Client: An arginine juts from a helix of my target, amid glutamates and leucines. The protein is Na(+)/H(+) exchange regulatory cofactor NHE-RF2-like from Oncorhynchus, possibly just one domain.

The target sequence is: MATVELLPRLCHMVKGELGYGFNLHSDRTRRGQFIRSVDPGSPAQHADLRSRDRLVEVNGVNIEALRHSEVVAFIRGGGDETRLLVVDAETDELFKRLGVTPTSTHVKV

My starting nanobody is: QVQLQESGGGLEQAGDSLRLSCAASGLTSNIVLTGWFRQAPGKEREFVAYILTRDGSIYYTNSVKGRFTISRDNAKNTVYLQMNSLKPEDTAVYYCARVAKRRRGGKLEFEAYWGQGTQVTVSS

Consultant: The structures and binding effects here are all computed and would need experimental confirmation. Numbering runs sequentially along each chain, without an antibody scheme. The binder's CDR3 lies against the target helix carrying that arginine, R97, along with E90, E93, L94 and L98. Its CDR2 and framework reach target residues near both ends of the chain.

Client: Could you assess whether F110→Q makes a better or a worse binder?

Consultant: A far worse one, by prediction. In CDR3, F110 rests against the target's E90, E93, L94 and R97. With glutamine, no reliable binding position emerges, perhaps because a flexible polar group cannot replace that broad ring. The starting sequence remains the working design.

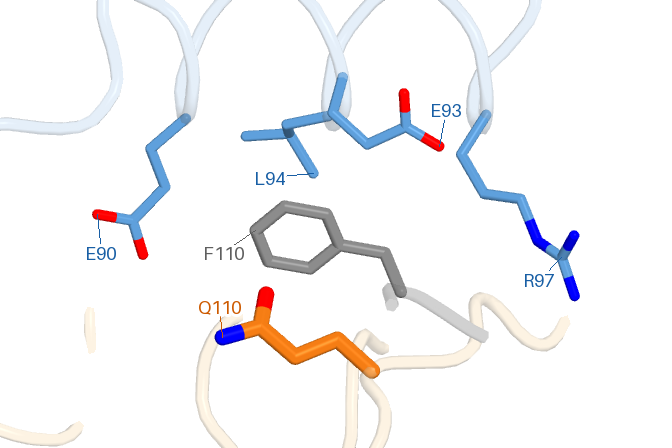
F110→Q laid onto the earlier pose, with the old side chain gray, the new one orange and target E90, E93, L94 and R97 blue. Throughout, dashed lines are the polar contacts of just the one model drawn; the description keeps to bonds found in a majority of the models.

Client: Is it true that Y59→T/F110→I would leave binding unaffected?

Consultant: No, predicted binding drops sharply. The binder gives up both the F110 ring and CDR2's Y59, which lies against target L7 and K108. The variant cannot be placed with confidence, and neither mutation can be blamed alone. Both are dropped.

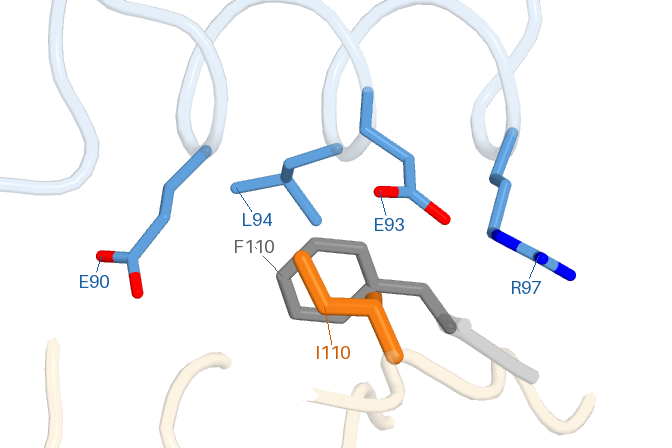
F110→I with target E90, E93, L94 and R97.

Client: Is A112→P neutral as far as binding goes?

Consultant: No, it is predicted to be beneficial. CDR3's A112 only grazes target R97 and L98, whereas proline settles against R97. Its ring probably adds contact surface and may also stiffen the loop. P112 joins the working design.

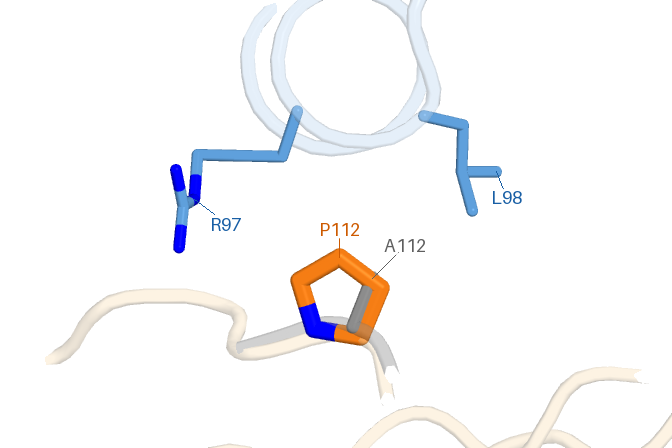
A112→P with target R97 and L98.

Client: Does L52→R make this a better binder?

Consultant: No, a worse one in the predictions. CDR2's L52 leans on target E5 and L6, and arginine trades that for a hydrogen bond to the target's V4 backbone. That bond apparently does not repay the lost packing, so leucine stays.

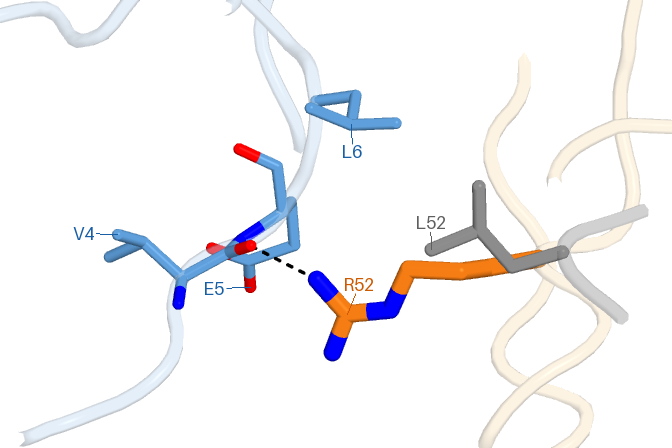
L52→R with target V4, E5 and L6.

Client: Could L52→I/Y59→A/L108→S give a tighter hold on the target?

Consultant: Yes, a tighter hold is expected. I52 keeps contact with target L6 but not E5. A59 gives up the tyrosine's packing and merely brushes target L7 and H106. CDR3 position 108 has no consistent contact just before or after the mutation.

The binder also shifts. Its V32 meets target L6, its F47 moves from target L7 and H106 to F95 and T105, and its T61 loses a hydrogen bond to the target's T105 backbone. The gain may come from this reseating, with no single mutation identifiable as the cause. All three carry forward.

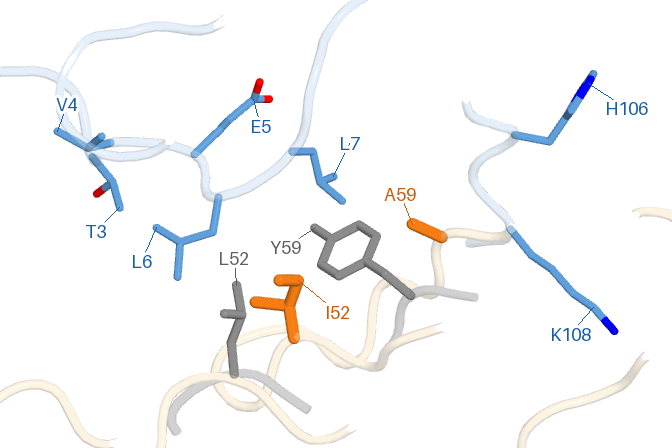
Y59→A and L52→I with target residues including E5, L6, L7, H106 and K108.

Client: Would Y50→G/I58→L turn it into a better or a worse binder?

Consultant: A better one, as modelled, so both CDR2 mutations are kept. Glycine loses Y50's hydrogen bond to the target's L6 backbone and its packing against L7 and F95. Position 58 retains its backbone-to-backbone hydrogen bond with target K108. Binder A59 now sits against target L7, while binder F47, I52 and V99 lose touch with target F95, L6 and L98, respectively. These contacts, mostly losses, do not explain the gain.

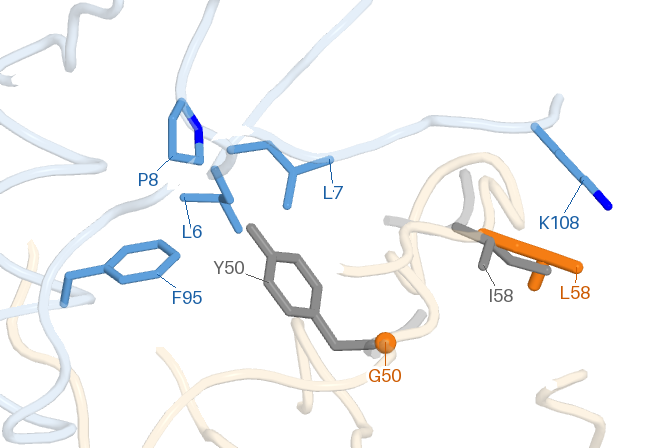
I58→L and Y50→G with target L6, L7, P8, F95 and K108.

Client: Would I52→L/L58→I/S108→L leave binding unaffected?

Consultant: No, computed binding drops. Position 52 still touches target L7, and position 58 keeps its backbone bond to target K108. However, S108 by now hydrogen-bonds to target E90, which a leucine side chain cannot do. That is a plausible cause, though not isolated here. The working design stands.

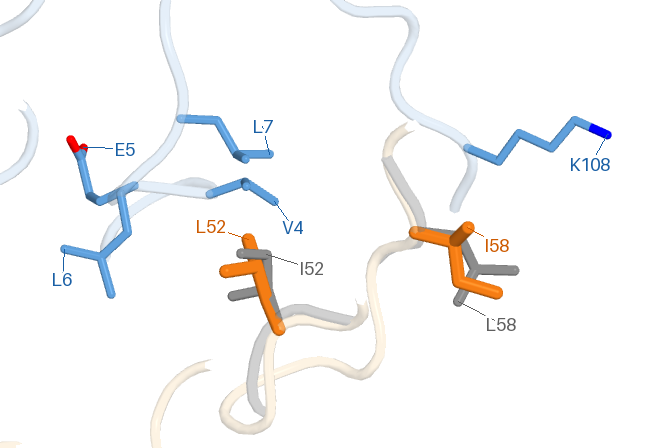
I52→L and L58→I with target V4, E5, L6, L7 and K108.

Client: Is V99→I a neutral mutation?

Consultant: No, it is predicted to be highly detrimental. CDR3's V99 nestles against target L94. Isoleucine only skims L94 and L98, and binder F110 loses its packing against target R97. The space seems too snug for even one extra carbon, so valine stays.

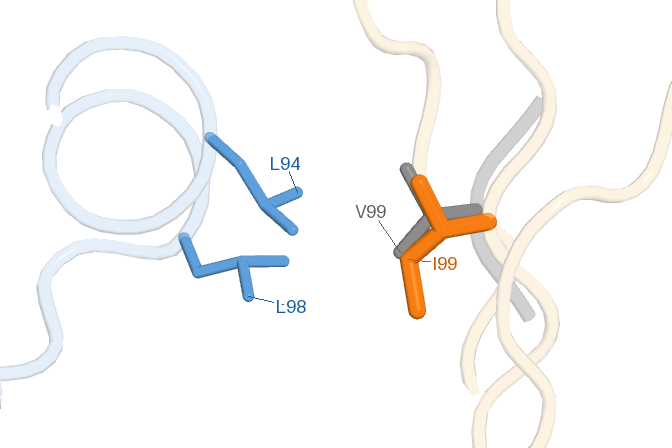
V99→I with target L94 and L98.

Client: Does L58→M make it a better binder?

Consultant: No, it is about the same by prediction. Both residues bond to target K108 backbone to backbone, which may be why swapping these similarly sized nonpolar side chains matters little. The working design keeps L58.

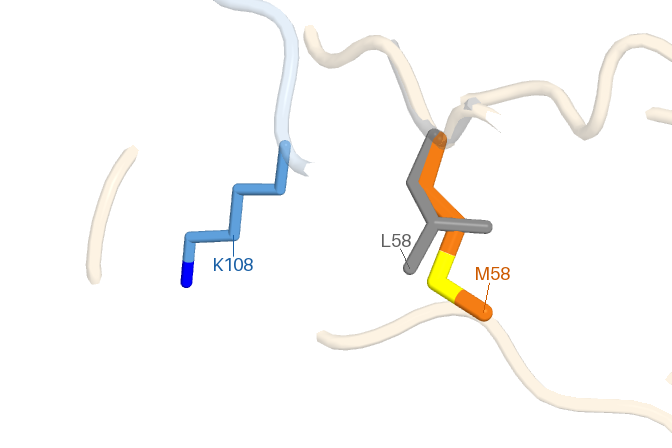
L58→M with target K108.

Client: Could F110→Y/P112→A tighten the hold?

Consultant: No, the modelled hold is much looser. Tyrosine hydrogen-bonds to target E90 and keeps the packing against E93 and L94 and the backbone bond to R97, but loses the packing F110 has here against L6, E90 and R97. Alanine also gives up proline's contact with target R97, while binder F47 gains target L7. Less cover over R97 may be the cost, but this trial cannot separate the mutations. Neither is kept.

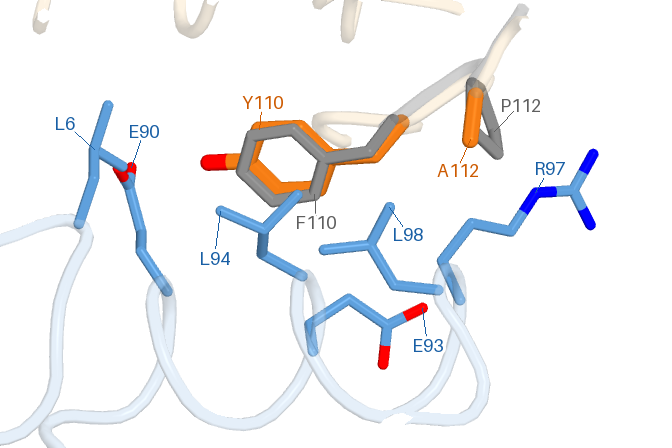
F110→Y and P112→A with target L6, E90, E93, L94, R97 and L98.

Client: Could you assess whether E111→D makes it better or worse?

Consultant: Neither, as predicted binding stays comparable. CDR3's E111 hardly reaches target R97, while aspartate forms a salt bridge with it. Pairing charges means displacing water from both, which may cancel the benefit. E111 remains.

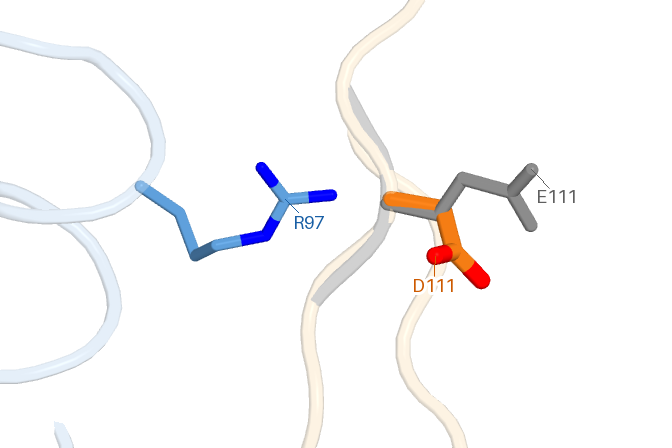
E111→D with target R97.

Client: Is it true that L33→V/L58→R would leave binding unaffected?

Consultant: No, binding is expected to fall steeply. CDR1's L33 lightly touches target L94 and L98, and L58 pairs with the target's K108 backbone. Arginine might be repelled by that lysine, or valine might support the loops less well, but without a dependable pose these are guesses. Both mutations are discarded.

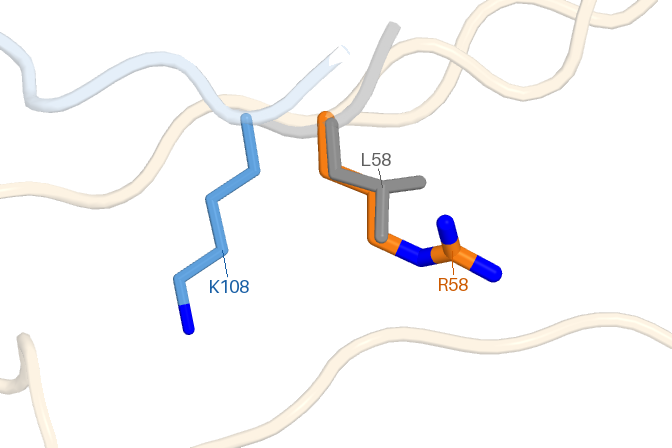
L58→R laid onto the earlier pose, with target K108.

Client: Is S57→T/L58→I/F110→Y neutral for binding?

Consultant: Yes, about neutral in the predictions. CDR2 position 57 makes only glancing contacts either way, and position 58 keeps its backbone bond. Y110 again hydrogen-bonds to target E90, but this time stays against L6 and R97, and binder V99 gains target L98. Tyrosine thus seems tolerable in this setting, with P112 present. The working design is unchanged.

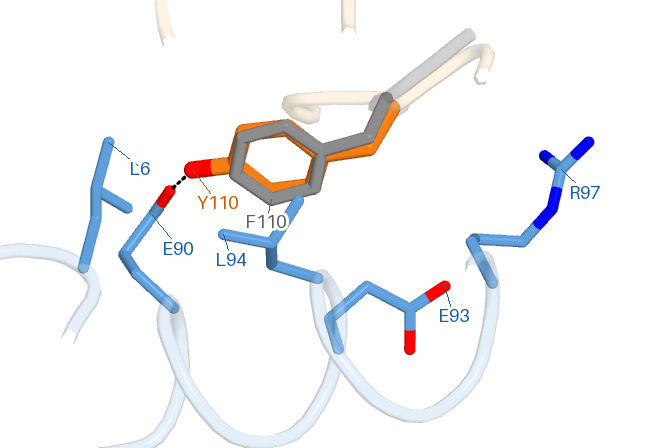
F110→Y with target L6, E90, E93, L94 and R97.

Client: Does P112→A alone make a better binder?

Consultant: No, a far worse one, as computed. Alanine loses the contact with target R97 and just grazes L98. This isolates the proline's value and suggests that its loss could account for much of the drop with F110→Y/P112→A. P112 stays.

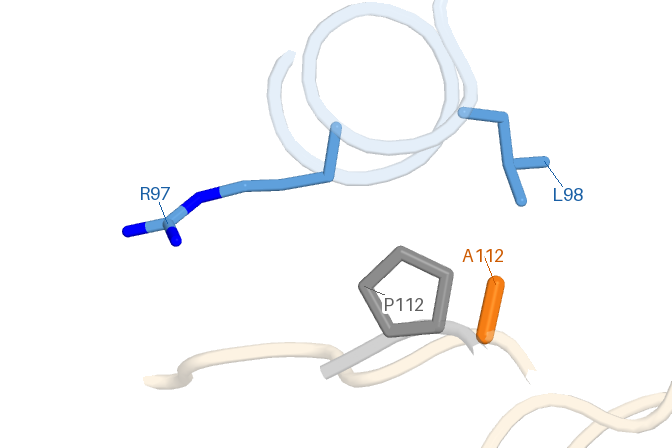
P112→A with target R97 and L98.

Client: Could L33→I/V99→L/P112→A give a tighter hold?

Consultant: No, a far looser hold is predicted, with no trustworthy pose. All three positions face the target helix, around L94, R97 and L98. Removing the proline and enlarging V99 each do harm in earlier trials, so both are suspects, although leucine at 99 is untested alone. None is adopted.

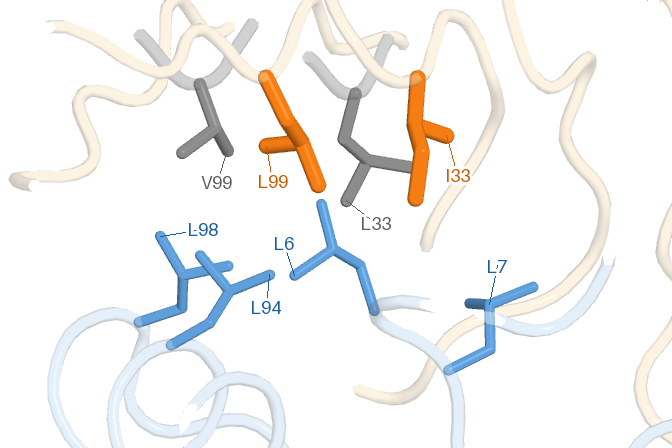
V99→L and L33→I with target L6, L7, L94 and L98.

Client: Would T34→M/S57→A/K101→R make a better or a worse binder?

Consultant: A better one, by prediction. A57 rests against target V4, where serine only brushes V107, K108 and V109. In CDR3, R101 keeps lysine's salt bridge to target E90 and adds one to E5, plausibly because arginine spreads its charge over a broader group. Binder R54 also meets target E5, and binder R103 forms a salt bridge with target E90. CDR1 position 34 makes no lasting contact either way. Better charge pairing may explain the gain, but the credit belongs to the set, and all three are kept.

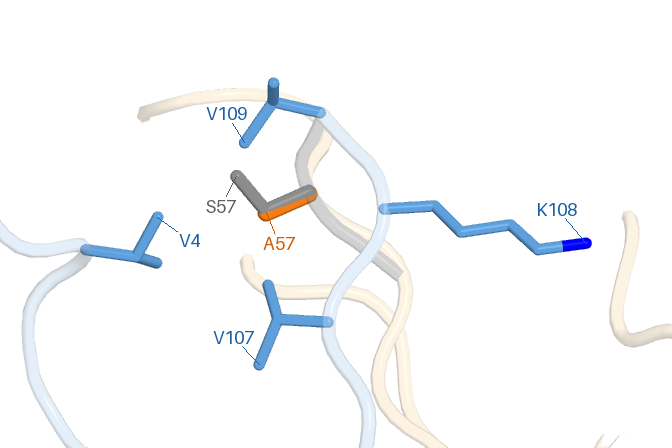
S57→A with target V4, V107, K108 and V109.

Client: Which design is best overall?

Consultant: That one, which is predicted to bind far better than the start. It carries T34→M/Y50→G/L52→I/S57→A/I58→L/Y59→A/K101→R/L108→S/A112→P.

Its sequence is: QVQLQESGGGLEQAGDSLRLSCAASGLTSNIVLMGWFRQAPGKEREFVAGIITRDGALAYTNSVKGRFTISRDNAKNTVYLQMNSLKPEDTAVYYCARVARRRRGGKSEFEPYWGQGTQVTVSS

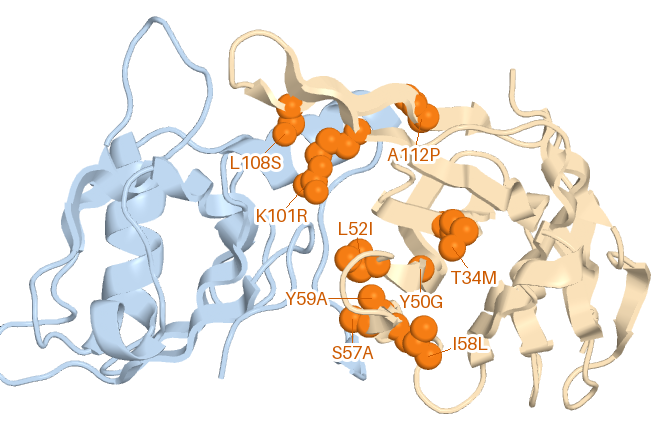
The whole final complex, with the target pale blue, the binder pale orange and side chains that differ from the start as orange spheres.

Client: What does this target want from a binder?

Consultant: The predictions favor close, largely nonpolar cover over its helix. That means an aromatic ring at binder position 110, proline at 112 against target R97, and valine at 99 against target L94 and L98, with framework F37 and W114 also on L98. They also favor polar partners for the target's acids: binder R54 and R101 for E5, and binder R101, R103 and S108 for E90.

In CDR2, the favored design has nonpolar I52 and small A57 and A59 against the target's V4 and L7, plus glycine at 50, though all arrive in combinations. Binder L58 and Y60 pair through their backbones with target K108 and H106, and methionine serves about equally at 58.

The predictions argue against glutamine at 110, alanine at 112, isoleucine at 99 and arginine at 52. Isoleucine at 110, leucine at 99 and arginine at 58 are suspect too, but appear only alongside other mutations. An added hydrogen bond or salt bridge does not by itself improve predicted binding, particularly when it costs packing.